# Fitting a minibinder to a Micromonospora anti-anti-sigma factor

The binder covered a mostly helical surface of the anti-anti-sigma regulatory factor from Micromonospora, where leucine, methionine, valine and alanine side chains lay among arginines and a few other polar residues. None of these binders was made or tested, so the structures and the binding effects are all predictions.

Target sequence: MSRMTCEVREGSPVTVVRLHGGLDLSSMRSVHRALDRCLVAQPDALVVDLGDVTVRDRLALSVFAAAARRAAGWPAVPFVLCAPPPEAASWLAESTAGRAVPVRRDVAEAARTAGAPPRPAYGPGWSP

Starting binder, 63 residues: MTKEELFEIMFFEIFMAIKDDDTREEIKEKARKIIKEMFKRNGFDPNDEELVEEFFEALLKDL

Backbone model:
């Protein structure tokens, strides 16, 4: 089982987290911790690069929905995913995360459009 | 919010609440507590025991 690595590049205008490896229940905690640390730092925006991620368990995608909910809290941090491989993109489209979080082609596009969330099936957060 | 969306969120919350040394019974207790709390927060009836049990059984299959 390949390990998950989370490479963080703090910067302006965005902080970028590049994930590498398998995304499943065994790696979900490390991804959660990395995203939480980034959000606590309150960057101007947070971009997650999924280009080198293999999604092995759809349930692990819930980590991004959880991050999106915290990013939408006050003070809000724009939160964007980018570069999902085709299989991951397909699963994201069917998930809560994919409906709640913008998904862009690459880091450059994500950085340009940070703060322009997708049109969700319901509003940000969980209560009306 | 759909039941499917609520399920995904509850799964994450329960999974993150589990500690390495939790027994199976401790996991079940945490799951029931979180299900009821999330029901309350999201407009479901936390005292609807039939629905709580439905979610409980479904969530434990993956835990």
């Amino acid at each position: 089982m390949s390990r998950m690595t989370c490479e963080v590049r703090e910067g302006s205008p965005v902080t970028v987290v590049r994930l590498h490896g398998g995304l499943d229940l065994s790696s979900m905690r490390s991804v959660h911790r990395a995203l939480d640390r980034c959000l606590v730092a309150q960057p101007d925006a947070l971009v997650v690069d999924l280009g080198d991620v293999t999604v092995r368990d759809r349930l692990a995608l819930s980590v991004f929905a959880a991050a999106a909910r915290r990013a939408a809290g006050w003070p809000a941090v724009p939160f964007v995913l980018c570069a999902p491989p085709p299989e991951a993109a397909s699963w994201l489209a069917e998930s809560t995360a994919g409906r709640a979080v913008p998904v862009r082609r690459d880091v450059a596009e994500a950085a340009r459009t940070a703060g322009a969330p997708p049109r969700p099936a319901y509003g940000p957060g969980w209560s009306p | 919010m759909t039941k499917e969306e609520l399920f995904e969120i509850m799964f994450f919350e329960i999974f993150m609440a589990i500690k390495d040394d939790d027994t199976r019974e401790e996991i079940k207790e945490k799951a029931r507590k979180i299900i009821k709390e999330m029901f309350k927060r999201n407009g479901f009836d936390p005292n609807d025991e039939e629905l709580v049990e439905e979610f409980f059984e479904a969530l434990l299959k993956d835990l």

Helix 1 of the binder supplied most of the contacts, joined by the following loop and the end of helix 3. Each variant was built on the best design so far, called the parent, and compared with it.

## Helix 1 and the following loop

For the E8N+F12L+F15V+I18S variant, we'd expect far weaker binding than the parent's. In the parent, Phe12 lay against the target's Met28, His32, Ser62, Val63 and Ala66, while Glu8 hydrogen-bonded to target Thr96. The variant could not be placed reliably. Shrinking several interface side chains probably cost both nonpolar and polar contact, though no single change could be blamed.

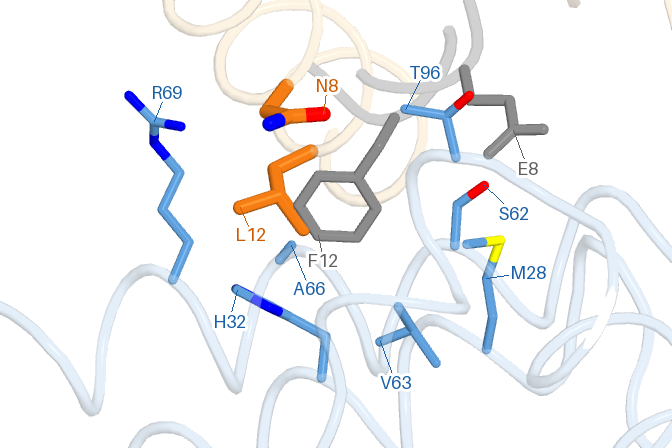
F12L and E8N near target Met28, His32, Val63 and Thr96, with old side chains gray, new ones orange and target residues blue. These views use one predicted model apiece and draw its polar contacts as dashes; the description keeps to bonds found in a majority of the models.

With E5A+I9D+F15V+I18V in place, predicted binding fell steeply. Binder Glu5 had formed a salt bridge with target Arg99, Ile9 had leaned on target Arg69, and Phe15 had covered target Leu25, Met28 and Arg29. The new contacts were uncertain, but alanine cannot make that salt bridge, and the other changes all removed nonpolar surface.

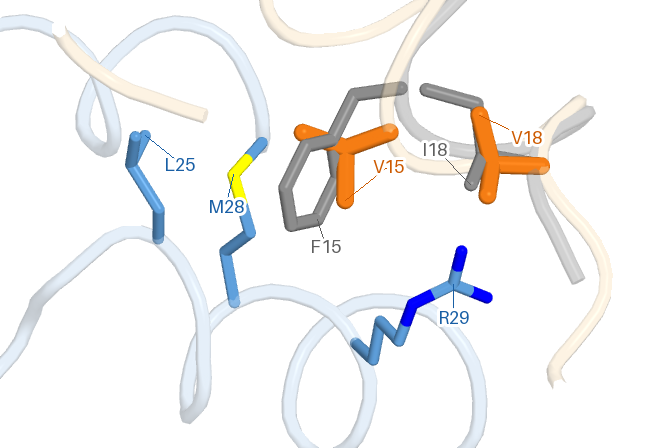
F15V and I18V beside target Leu25, Met28 and Arg29.

Carrying I9F+F12H+I18V+M38Q, the binder was predicted to bind far worse. Its Met38, in helix 2, had made no lasting contact with the target, whereas Phe12 had occupied the middle of the site. A polar histidine may have suited that spot poorly, although there was no trustworthy complex to check this against.

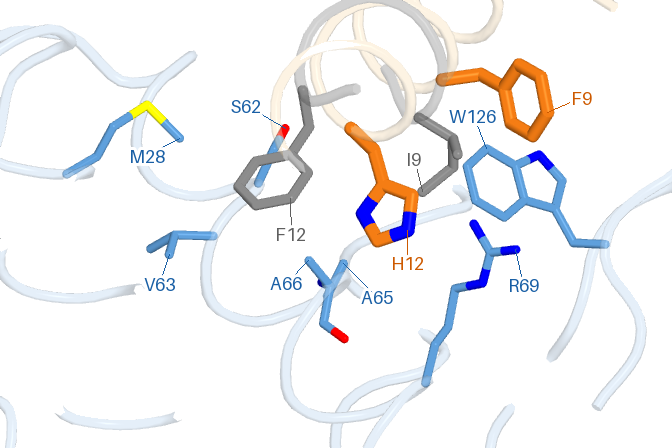
F12H and I9F with target Met28, Val63, Ala66 and Arg69.

For I9Y alone, we'd expect weaker binding than the parent's. Binder Ile9 had rested against target Arg69, and with tyrosine there the binding arrangement became uncertain. The larger ring may have been hard to accommodate in this parent, but the contacts did not show why.

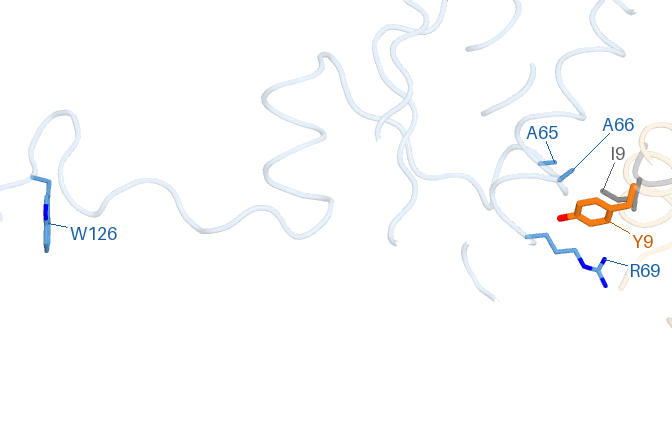
I9Y near target Ala65, Ala66, Arg69 and Trp126.

With E5D+E8Q+I9M+F11L, computed binding dropped sharply, and no dependable complex emerged. The binder's Phe11 had touched target Leu25 and Leu59, and leucine offered them less surface. Aspartate also shortened the binder's reach toward target Arg99, while glutamine altered the hydrogen-bonding group facing target Thr96. Any of these could have contributed.

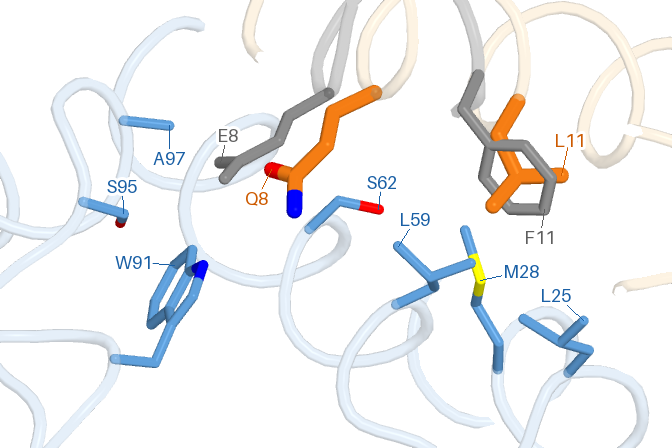
E8Q and F11L among target Leu25, Met28, Leu59 and Ser95.

## The contacts around target Met28, Arg29 and Leu59

Given E5Q+F15V+I18H+D62E, the binder was predicted to hold the target about as well as before, and the parent was kept. Binder Gln5 lost the salt bridge and only grazed target Thr96. Val15 retained contact with target Met28 and a backbone hydrogen bond to target Arg29, while His18 merely brushed that arginine, losing the bond Ile18 had made. Glu62, like the aspartate before it, touched target Leu59.

Elsewhere, binder Phe7 reached target Leu59, and Phe11 replaced Phe12 against target Met28. These gains may have offset the losses.

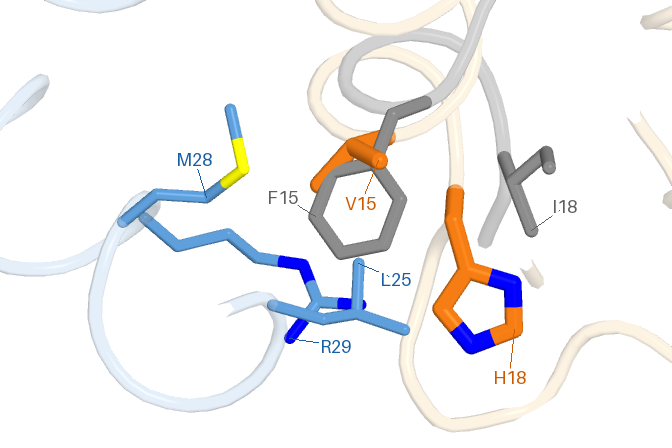
F15V and I18H next to target Leu25, Met28 and Arg29.

For the I9Y+F12H+F15V+I18L variant, expected binding was far below the parent's. Binder Phe12 and Phe15 had together covered much of the surface around target Met28. Losing both rings might have left too little nonpolar contact there, but the variant's placement was too uncertain to confirm it.

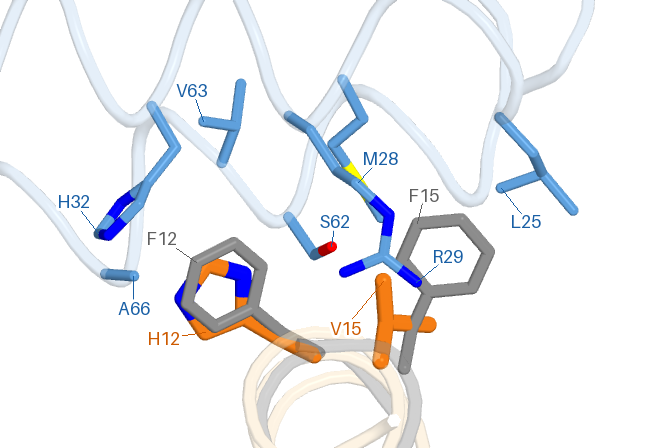
F12H and F15V, laid onto the parent's pose, with target Leu25, Met28, Arg29, His32 and Val63.

With E4Q+F15V+N42D+D62N in place, predicted binding rose greatly, and this variant became the parent. Binder Glu4 had lacked a steady partner, but Gln4 hydrogen-bonded to the backbone of target Glu94. An amide can donate a hydrogen bond where a carboxylate cannot, and it avoids putting a negative charge near a glutamate.

Val15 touched target Met28 alone, Asn62 stayed against target Leu59, and position 42 remained without a steady contact. Binder Glu5 and Glu8 also settled against target Thr96, and Phe7 met target Leu59. Helix 1 seemed to sit more snugly, but the credit belonged to the four changes as a group.

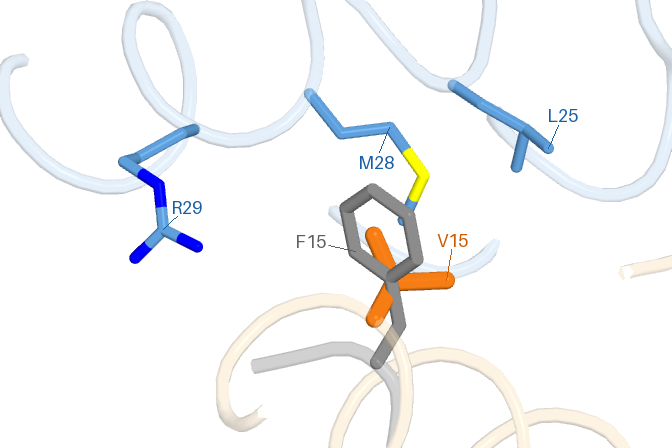
F15V facing target Leu25, Met28 and Arg29.

## The middle of helix 1

With E8T+F11W+R41Y+N62Y added, the modelled binder held the target far less well. In the parent, Glu8 had made hydrogen bonds to target Thr96, including its backbone, and Phe11 had fitted among target Leu25, Met28 and Leu59. Threonine may have been too short for the first job and tryptophan too bulky for the second, though their contacts could not be established.

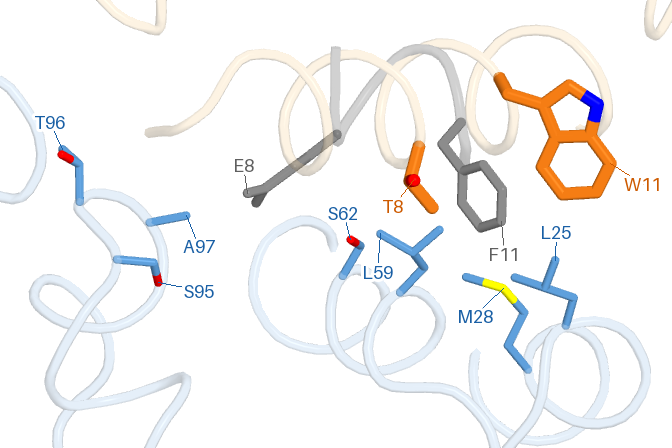
E8T and F11W with target Leu25, Met28, Leu59 and Thr96.

For E8K+I9M+F11L+D42S, we'd expect much weaker binding than the parent's. Binder Ile9 had by now been touching target Ala65, Ala66 and Arg69, and the variant gave no reliable view of its replacement. Lysine's side chain could not accept hydrogen bonds from target Thr96 as Glu8 could, and its positive charge may have been unwelcome on this arginine-rich surface. The loss of the binder's Phe11 ring was another possible cause.

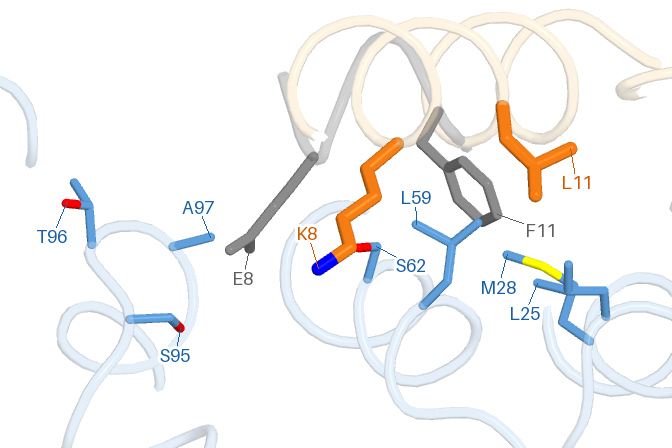
F11L and E8K near target Leu25, Leu59, Ser95 and Thr96.

With F12H as the only change, the binder was predicted to bind far worse and had no well-defined position on the target. This isolated the binder's Phe12, which had nestled among target Met28, His32, Ser62, Val63 and Ala66. Histidine is aromatic too, but smaller and more costly to take out of water, so the pocket probably needed a nonpolar ring.

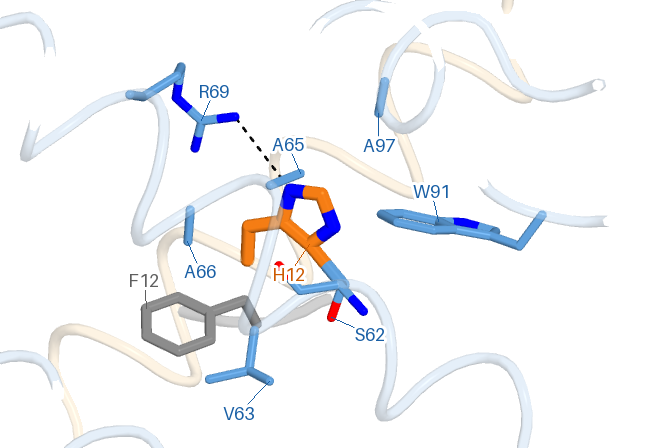
F12H among target Ser62, Val63, Ala65, Ala66 and Trp91.

With I9Y made on the current parent, computed binding rose, and the change was carried forward. Binder Tyr9 kept the contacts with target Ala65 and Arg69, gave up Ala66 and reached Thr96, while binder Phe12 drew away from target Met28. A tyrosine ring can lie along an arginine and span more surface than isoleucine, which may explain the gain.

The same change had lowered predicted binding in the starting design. Its value therefore depended on the E4Q+F15V+N42D+D62N background, perhaps through the way helix 1 was seated.

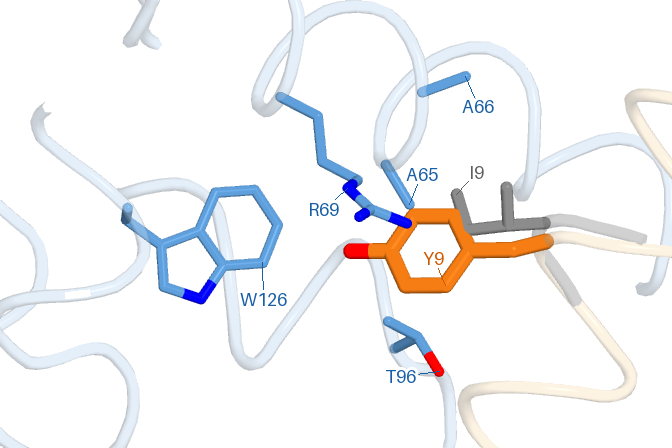
I9Y beside target Ala65, Ala66, Arg69 and Thr96.

## The leucine patch and the edges of the site

Bearing F11M+V15Y+R41E+N62V, the binder was expected to bind far worse. Met11 kept target Leu59 but lost Leu25 and Met28. Tyr15 covered those two and hydrogen-bonded to the backbone of target Leu25. Binder Glu41 removed a like charge near target Arg69 but scarcely reached it, and Val62 stayed on target Leu59.

Although binder Phe12 regained target Met28, Gln4 lost its bond to target Glu94 and Phe7 left target Leu59. The attractive local gains were apparently outweighed by losses along the helix.

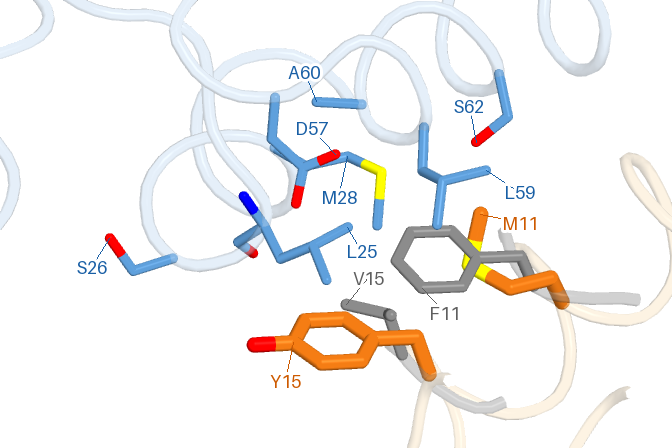
V15Y and F11M with target Leu25, Met28 and Leu59.

For the I18L variant, we'd expect binding on par with the parent's, and Ile18 was retained. This binder loop residue made a backbone hydrogen bond with target Arg29 both before and after. A backbone interaction would plausibly be indifferent to a swap between such similar side chains.

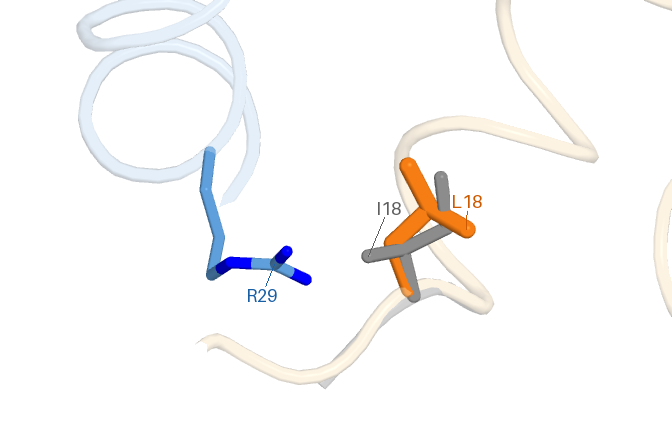
I18L next to target Arg29.

With E5F+F11V+V15Y+N62F in place, predicted binding fell a long way, leaving the new contacts unresolved. Phenylalanine could not replace the salt bridge from binder Glu5 to target Arg99, and valine was probably too short to span target Leu25, Met28 and Leu59 as Phe11 had. Extra rings at binder positions 15 and 62 did not rescue the combination.

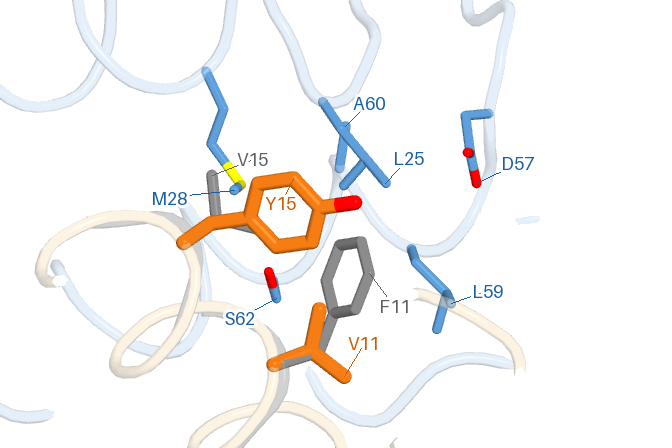
F11V and V15Y near target Leu25, Met28, Asp57 and Leu59.

After M1Q+Y9L+F11N+I18V, the binder was modelled as binding far more weakly, with no settled placement. Its Met1 had only brushed target Arg69, and Ile18 had bonded through the backbone. Likelier causes were the loss of Tyr9's reach to target Thr96 and the arrival of a polar asparagine where Phe11 had met the target's leucines.

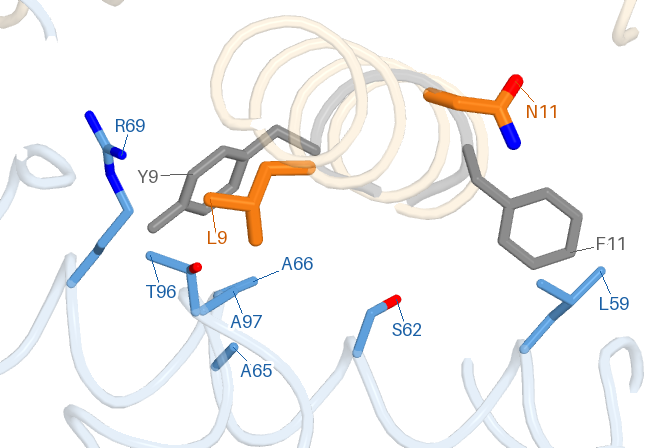
F11N and Y9L among target Leu59, Ala65, Arg69 and Thr96.

For Q4K+E5D+E8L+M16Q, expected binding was far weaker than the parent's. The first three changes altered the binder's polar links to target Glu94, Arg99 and Thr96, respectively, and leucine has no side-chain group for hydrogen bonding. Binder Met16 had lain against target Met28, Arg29 and His32, where glutamine offered less nonpolar surface. No credible complex was available to show which loss mattered most.

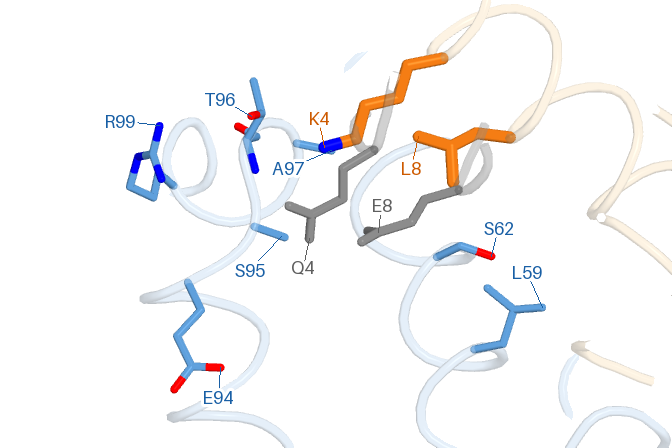
E8L and Q4K with target Glu94, Ser95, Thr96 and Arg99.

## The interface as a whole

The best design carried E4Q+I9Y+F15V+N42D+D62N. It was predicted to bind far better than the starting binder, and its interface was modelled with confidence.

Final binder: MTKQELFEYMFFEIVMAIKDDDTREEIKEKARKIIKEMFKRDGFDPNDEELVEEFFEALLKNL

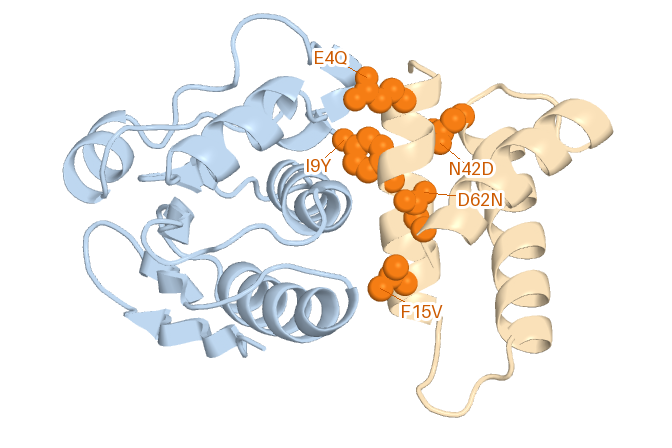
The final complex, with the target pale blue, the binder pale orange and the side chains that differ from the start as orange spheres.

The predictions favored a binder helix with a nonpolar, aromatic center. The clearest case was Phe12, facing target His32, Ser62, Val63 and Ala66. Binder Phe11 covered target Leu25, Met28 and Leu59, with Phe7 also on Leu59. Every variant replacing Phe11 fared far worse, although all carried other changes. Tyrosine was preferred to isoleucine at binder position 9, but only in the later background.

Around that center, the favored design had polar partners for the target: an amide at binder position 4 for the Glu94 backbone, and glutamates at 5 and 8 for Arg99 and Thr96. At the other end, a small valine sufficed at binder position 15, alongside Met16, and position 18 accepted isoleucine or leucine.

The predictions argued against histidine at binder position 12, against combinations that removed Glu8 or Phe11, and against adding bulk at the edges while giving up contacts along helix 1.